# Designing a minibinder for an NAD(P)H-dependent oxidoreductase

The binder covers a mixed surface of helices, loops and a strand on an NAD(P)H-dependent oxidoreductase from an Acidimicrobiia bacterium. Leucines and aromatic rings lie there among arginines and acidic side chains.

Target sequence: MKILGISGSLRSDSFNTAALRVAADVAPDGVTVEVHPLNDIPLYNFDVEEEVGFPEPVAVLRQAMADADGLLIASPEYNYSMTGALKNAIDWASRGGSDSPLKFIPTAMLGVGGRFGTLRAQLHLREVMLHAQARVVDDIQVYIPRSDAEFDDDRKVTSERYVHQIERLVAALAELINHG

Starting binder sequence: DEDERRRRRFLIRRALILRFLEFVDENDFDDEDEAEEIFDLFLDFLDAMNAFMDNGEGFVFYVRRNGNEMPIRFEGDDVDFFEDLELFLEVLR

Computed backbone of the complex, before any changes:
């Protein structure tokens, strides 16, 4: 079982990218989490899509989503919402109508940051993913406030509370993948 | 069906979260430790709601703050999560 990890942060030292590595560490046997960076995804532009289709970085991302059994998205929160980079990647992935790799894909989300652990960003992201027809995990939410959690030198959360929540989230995503 | 259940849960959760955020603004919880405590209690409320929605079994959620304890009851056919939230928020005030 292959879960594709998508961080809404482009920087290499991101707490949200590191949270996806924690998810990989605590994934059940037979479940892998592989992070796909968004650094090379150009801004969505309909003229580009019309002229050349999917630029190579976009085509690679879309294929990685199509090859995965599920998505795990770690979203920072800027201005009460998900990052522009994350939304932009979703915009490109949503193209193609019935050929979109977002349709019916099992999806879970988490976030590190702010006073309420990216609560507002995840509300916006959930609505976006539901409109894309993704199958979003609906009974577990992981919100990691930076002020409440402890982190190691690699920015991975170490607080047992949040590590267990991430473990439960990955298990719930795996359950959604298996049960349809 | 399962898609309708997921959408209904999302809409309910969204409304409860927005009300919680309004409550936080109305009551000026500037102390980070206090804000953290009420957020944790709110997440416990959402977990209780999710458990009730998944199972339908009666559930009593106890809210404890400042030496006070109040039961919030998720039971029977007439559960109103928004009324329950208002009772919960009153305990936090």
């Amino acid at each position: 079982m292959k879960i594709l990890g998508i961080s809404g942060s482009l920087r290499s030292d991101s707490f949200n990218t590191a949270a996806l590595r924690v998810a990989a560490d605590v994934a059940p046997d037979g479940v892998t989490v592989e992070v796909h960076p968004l650094n090379d995804i150009p801004l969505y532009n309909f003229d580009v899509e019309e002229e050349v289709g999917f630029p190579e970085p976009v085509a690679v991302l879309r294929q990685a989503m199509a090859d995965a059994d599920g998505l795990l998205i770690a979203s920072p929160e800027y201005n009460y919402s998900m990052t522009g980079a994350l939304k932009n990647a979703i915009d490109w992935a949503s193209r193609g109508g019935s050929d979109s790799p977002l349709k019916f894909i099992p999806t879970a989300m988490l976030g590190v940051g702010g006073r309420f652990g990216t609560l507002r960003a995840q509300l916006h992201l959930r609505e976006v993913m539901l409109h894309a027809q993704a199958r979003v995990v609906d009974d577990i939410q992981v919100y990691i406030p930076r002020s409440d959690a402890e982190f190691d030198d690699d920015r991975k959360v170490t607080s047992e509370r949040y590590v267990h929540q991430i473990e439960r989230l990955v298990a719930a995503l795996a359950e959604l993948i298996n049960h349809g | 069906d399962e898609d309708e259940r997921r959408r209904r849960r999302f809409l309910i959760r969204r409304a409860l979260i927005l009300r919680f955020l309004e409550f936080v603004d109305e009551n000026d919880f500037d102390d980070e430790d206090e804000a953290e405590e009420i957020f944790d209690l709110f997440l416990d409320f959402l977990d209780a709601m999710n458990a009730f929605m998944d199972n339908g079994e009666g559930f009593v959620f106890y809210v404890r703050r400042n030496g006070n304890e109040m039961p919030i009851r998720f039971e029977g056919d007439d559960v109103d999560f928004f009324e329950d939230l208002e009772l919960f928020l009153e305990v936090l005030r």

The binder has 93 residues, so every residue numbered above 100 belongs to the target. All structures and binding outcomes here are computed predictions, with no measurements behind them. Each trial alters the reference, the best design so far.

Trial 1. Glu32→Asp + Phe39→Leu leaves predicted affinity about level, and neither change is kept. Asp32 forms a salt bridge with target Arg115, which Glu32 only grazes. Leu39 still meets Phe116 but loses the ring's contacts with Tyr143 and Pro145. The gain and loss may offset each other.

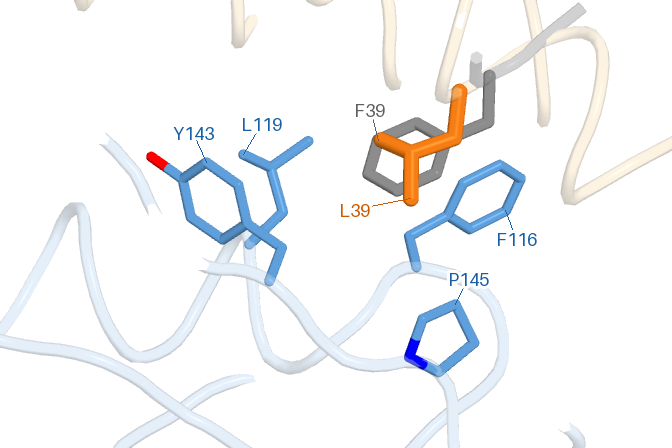
Phe39→Leu, with the old side chain gray, the new one orange, and target Phe116, Leu119, Tyr143 and Pro145 blue. Here and below, any dashes link polar atoms that lie close in one sampled model; some don't hold up in repeat predictions, and the text doesn't count them.

Trial 2. Leu41→Ala is predicted to be tolerated, and the reference stands. Neither side chain at this position in the second helix makes lasting contact with the target, which probably explains the indifference.

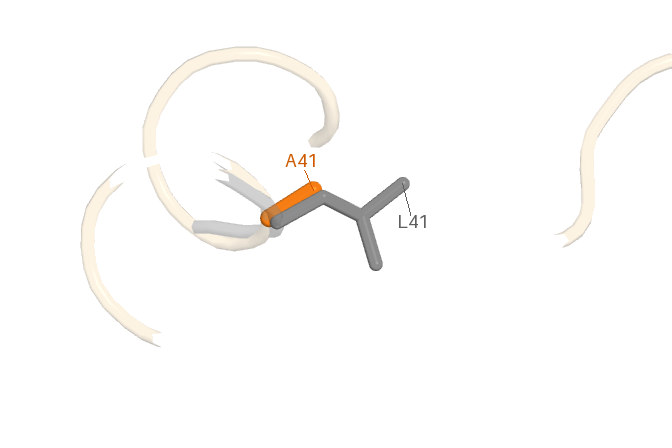
Leu41→Ala, with no target residue close enough to draw.

Trial 3. With Arg14→Val, predicted binding is weaker, so the change is dropped. Arg14, in the first helix, rests against target Leu123. Valine may be too short to replace that contact, but the variant cannot be placed reliably on the target, leaving the cause uncertain.

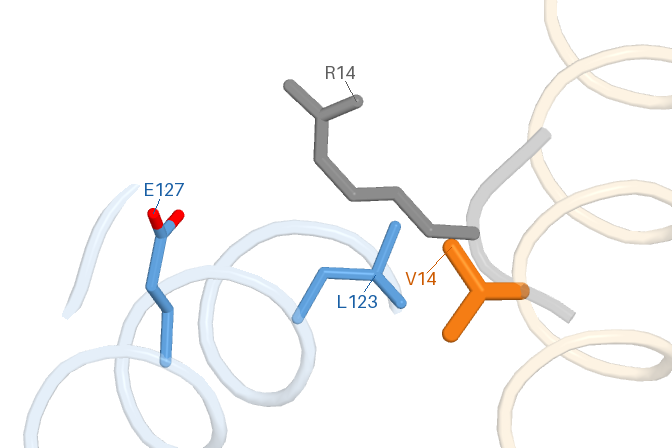
Arg14→Val beside target Leu123 and Glu127.

Trial 4. Arg6→Tyr makes little difference to predicted affinity and is not kept. Tyrosine removes a positive charge near target Arg135, preserves contact with Asp138 and hydrogen-bonds to the Val136 backbone. These contacts look helpful and do not explain the flat result.

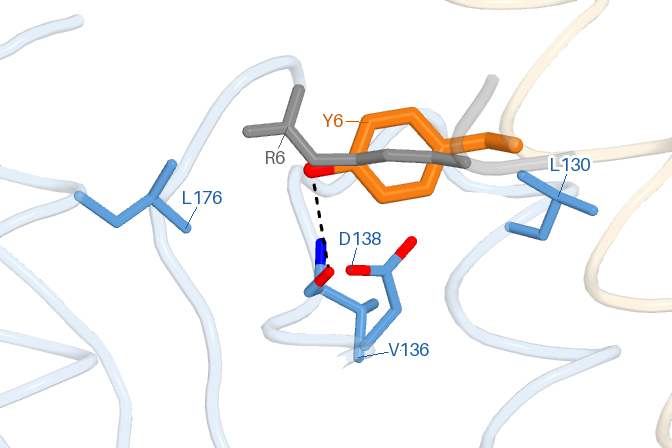
Arg6→Tyr with target Leu130, Val136, Asp138 and Leu176.

Trial 5. Leu43→Tyr is predicted to be neutral, so leucine stays. Both residues touch target Tyr143, but tyrosine also reaches Gln165 and hydrogen-bonds to the Gln141 backbone, while binder Asp47 pairs with Arg168. There appears to be room for a larger residue, with no clear reward.

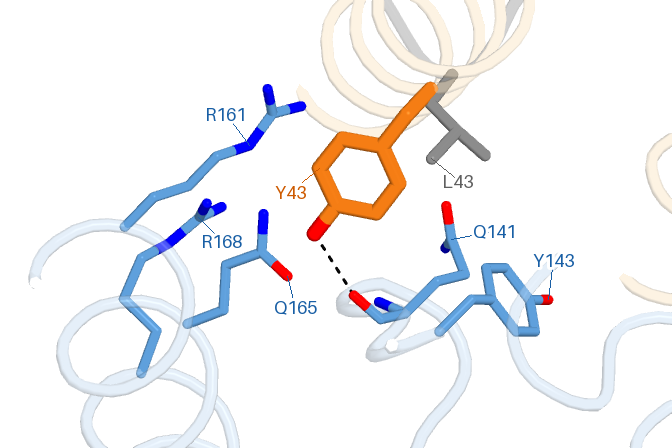
Leu43→Tyr among target Gln141, Tyr143, Gln165 and Arg168.

Trial 6. After Phe39→Ile, predicted affinity falls, and phenylalanine is retained. Its ring extends from the second helix to target Phe116, Tyr143 and Pro145. Isoleucine, shorter and branched near the backbone, may fit this aromatic patch poorly, though no dependable model of its complex emerges.

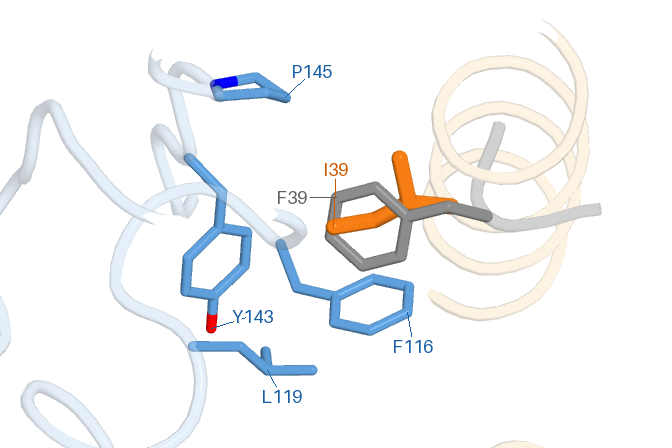
Phe39→Ile facing target Phe116, Leu119, Tyr143 and Pro145.

Trial 7. Leu43→Arg + Asp54→Glu leaves predicted binding much the same, and the reference holds. Arg43 keeps the contact with target Tyr143 and hydrogen-bonds to its backbone and to Tyr162, but brings positive charge near Arg161, perhaps cancelling the benefit. Glu54, like the aspartate, remains close to negatively charged Asp139.

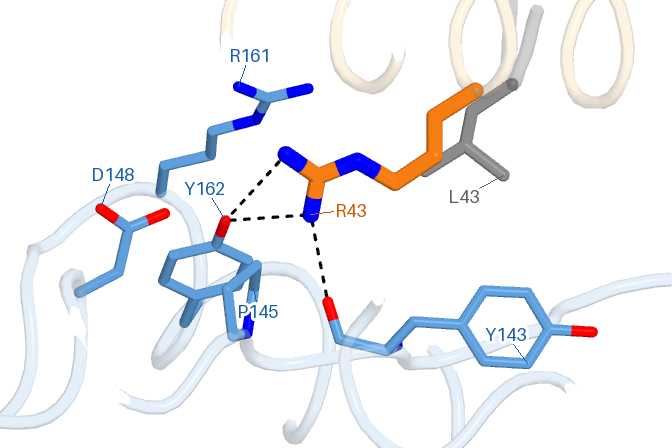
Leu43→Arg near target Tyr143, Arg161 and Tyr162.

Trial 8. Phe10→Asn + Arg13→Leu is predicted to be advantageous, and this design becomes the reference. Where Phe10 lies against target Arg126, Glu127 and Leu130, Asn10 hydrogen-bonds to Arg126 and the Val136 backbone while touching Leu130 and Asp138. Leu13 preserves the Gln141 contact and adds Arg126. Elsewhere, binder Asp3 pairs with Arg135, and Leu18 and Phe20 meet Leu123 and Leu119, respectively. A small amide plausibly suits the exposed polar groups, and leucine removes a positive charge near Arg126, but neither change can be credited alone.

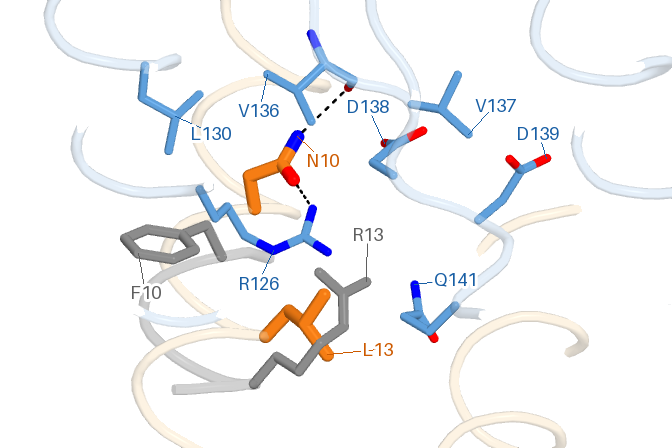
Phe10→Asn + Arg13→Leu with target Arg126, Leu130, Val136, Asp138 and Gln141.

Trial 9. With Asn10→Pro + Leu21→Lys, predicted affinity falls sharply, and both changes are discarded. No reliable binding arrangement is found. Proline cannot supply the Asn10 hydrogen bonds and tends to disrupt helices, while lysine puts a charge where Leu21 meets target Phe116, Leu119 and Arg120. Either or both could be responsible.

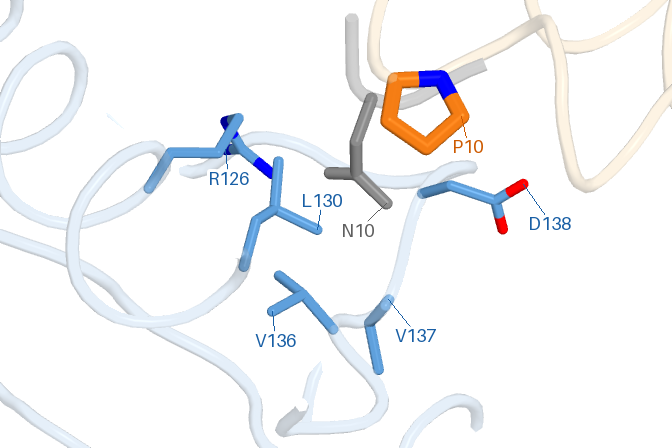
Asn10→Pro, overlaid on the earlier design's pose, near target Arg126, Leu130 and Val136.

Trial 10. Arg6→Leu is predicted to be tolerated but is not adopted. Leucine still touches target Asp138, giving up the salt bridge to it and the contacts with Val136 and Leu176. Relief of repulsion from Arg135 may compensate.

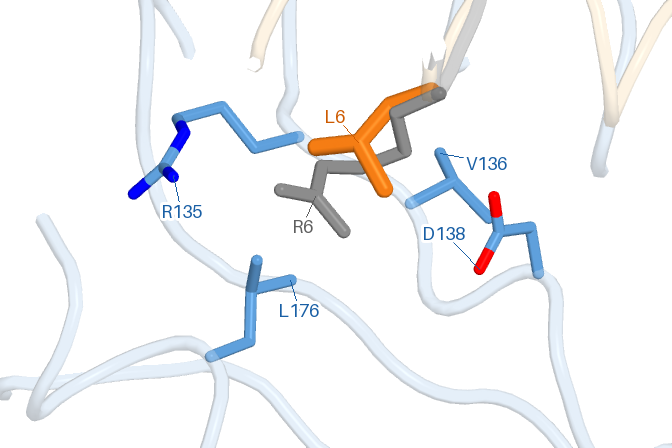
Arg6→Leu beside target Arg135, Val136, Asp138 and Leu176.

Trial 11. Arg6→Lys + Phe39→Leu weakens predicted binding, so the reference stands. Lys6 keeps the Asp138 salt bridge but loses Val136 and Leu176. Leu39 retains Phe116, Tyr143 and Pro145 but loses Leu119, and binder Leu21 parts from Phe116. Thinner hydrophobic packing is a possible cause, although Leu39 is tolerated in the setting of trial 1 and neither change is isolated here.

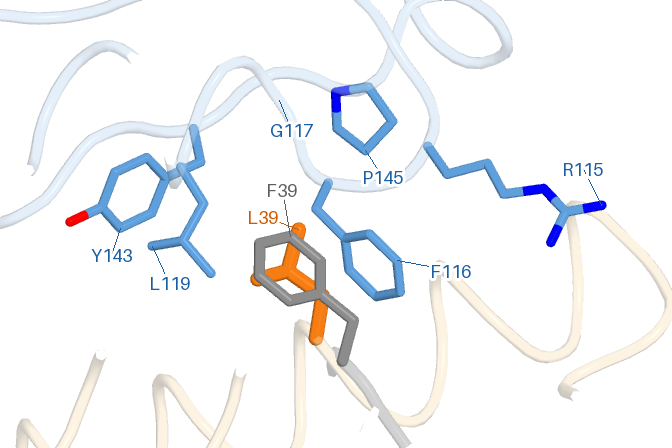
Phe39→Leu among target Phe116, Leu119, Tyr143 and Pro145.

Trial 12. Glu36→Asp + Asp40→Arg holds predicted affinity steady and is not carried forward. Either acid at position 36 hydrogen-bonds to target Ser147 and sits near Asp148. Reversing the charge at 40 trades a salt bridge with Arg161 for one with Asp148, suggesting that this patch offers a partner for either sign.

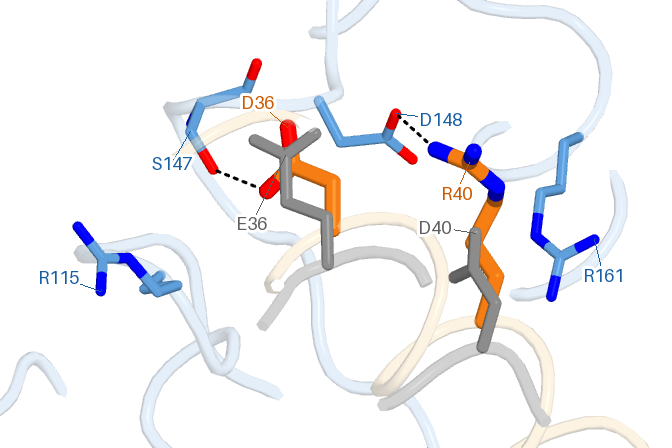
Glu36→Asp + Asp40→Arg with target Ser147, Asp148 and Arg161.

Trial 13. With Leu18→Arg, predicted affinity rises, and the change joins the reference. Leu18 touches target Leu123, whereas arginine forms a salt bridge with Glu127, one turn along the same target helix. At this edge of the hydrophobic patch, a complementary charge seems worth more than the nonpolar contact.

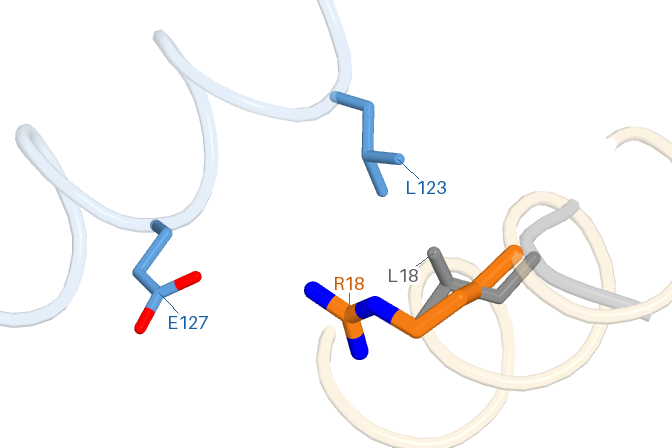
Leu18→Arg beside target Leu123 and Glu127.

Trial 14. Asp25→Glu + Asp40→Glu scarcely moves predicted binding, and both aspartates stay. Lengthening residue 25 loses its salt bridge with target Arg120, while Glu40 still pairs with Arg161 near Asp148. The Arg120 bridge may therefore contribute little.

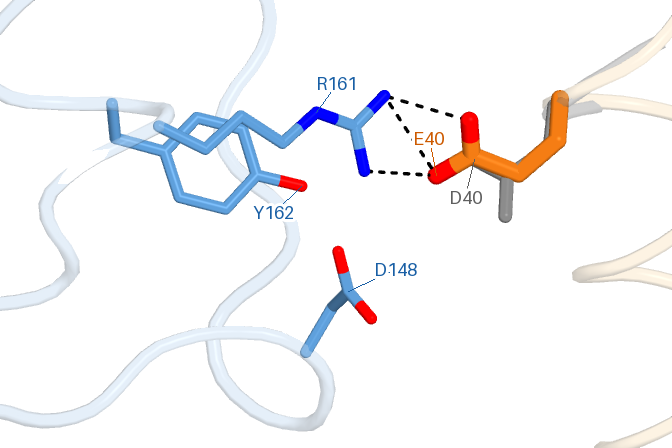
Asp40→Glu near target Asp148, Arg161 and Tyr162.

Trial 15. Phe20→Leu is predicted to be severely damaging and is rejected. The ring sits against target Leu119, which leucine hardly reaches, and the backbone hydrogen bond from binder loop residue Phe29 to Arg115 disappears. The size of the loss suggests that the ring also supports the surrounding interface.

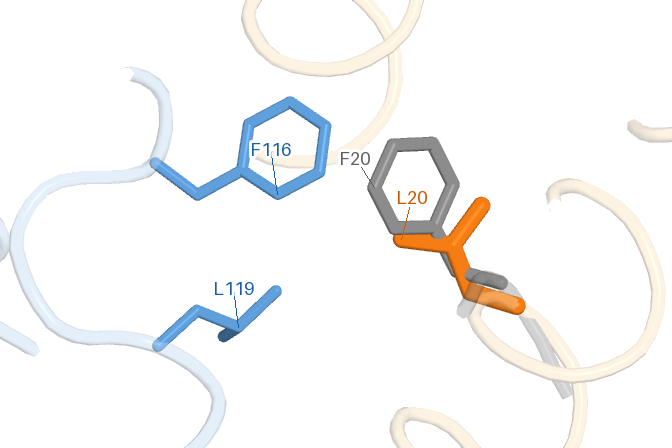
Phe20→Leu facing target Phe116 and Leu119.

Trial 16. Glu32→Asp alone leaves predicted affinity essentially unchanged and is not kept. Aspartate turns a glancing contact with target Arg115 into a salt bridge, while binder Arg7 loses a hydrogen bond to the Leu130 backbone. Surface ion pairs compete with water, which may limit the return.

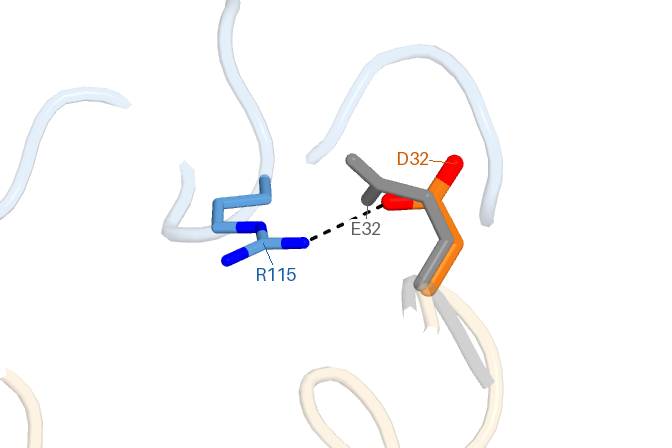
Glu32→Asp beside target Arg115.

Trial 17. For Arg14→Ile, predicted binding is stronger, and the reference takes the change. Both residues touch target Leu123, Arg126 and Glu127, so the partners alone do not explain it. Isoleucine may fit their nonpolar portions without placing a charge beside Arg126. Valine, predicted to be damaging in trial 3, also removes that charge, so the extra carbon or the intervening changes at 10, 13 and 18 probably matter.

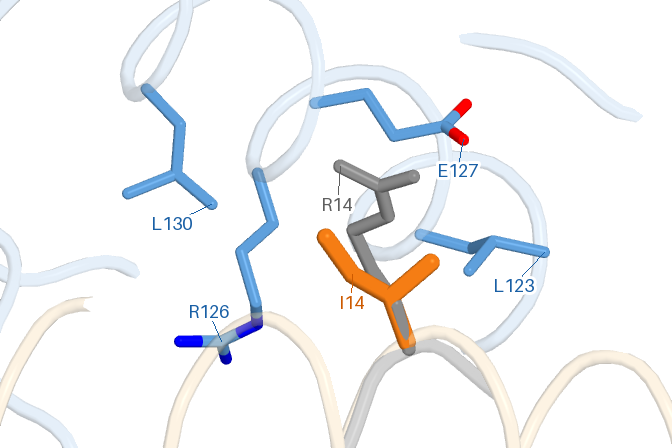
Arg14→Ile with target Leu123, Arg126, Glu127 and Leu130.

Trial 18. Glu32→Asp, made on the updated reference, is again predicted to be neutral and is left out. A faint contact with target Ser147 gives way to the Arg115 salt bridge, which once more appears to add little.

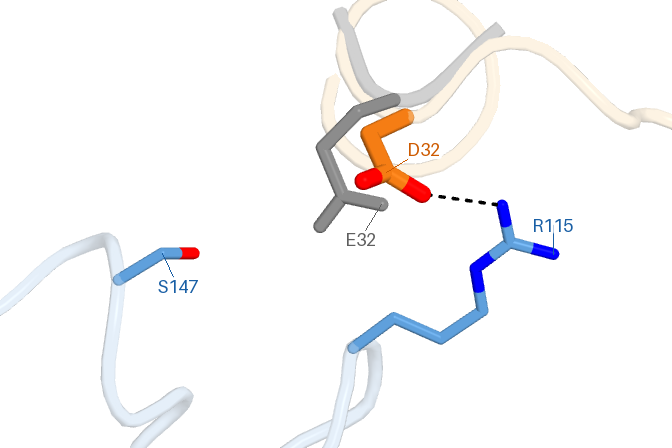
Glu32→Asp near target Arg115 and Ser147.

The best design comes from trial 17 and carries Phe10→Asn + Arg13→Leu + Arg14→Ile + Leu18→Arg, all in the first helix. Its predicted binding is much stronger than that of the starting design, and its interface is modelled with confidence.

Final binder sequence: DEDERRRRRNLILIALIRRFLEFVDENDFDDEDEAEEIFDLFLDFLDAMNAFMDNGEGFVFYVRRNGNEMPIRFEGDDVDFFEDLELFLEVLR

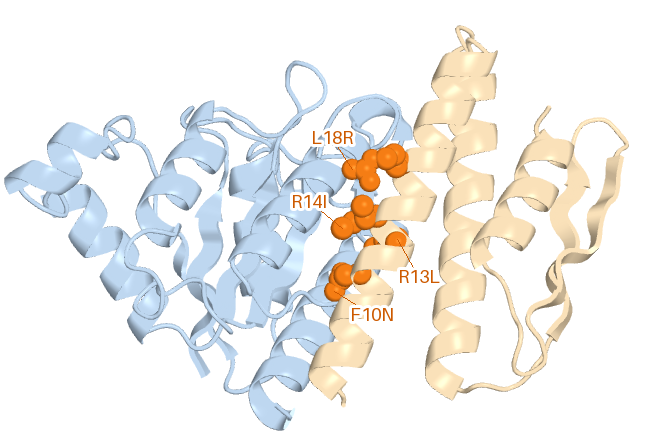
The final complex, with the target pale blue, the binder pale orange and side chains that differ from the start as orange spheres.

The predictions favor a binder that covers target Phe116, Leu119, Leu123 and Tyr143 with hydrophobic side chains. Phenylalanine is preferred at binder position 20 and, less decisively, at 39, with Ile17, Leu21, Val24 and Leu43 completing the contact. Around target Arg126 and Glu127, they favor a hydrogen-bonding Asn10 together with Leu13, a nonpolar Ile14, and a positive Arg18 that reaches Glu127.

Binder positions 6, 32, 36, 40 and 43 accept some variation, but new hydrogen bonds or salt bridges there bring no clear predicted gain. The predictions argue against replacing the ring with leucine at 20 or isoleucine at 39, against valine at 14 in the starting context, and against the pairs Pro10 with Lys21 and Lys6 with Leu39.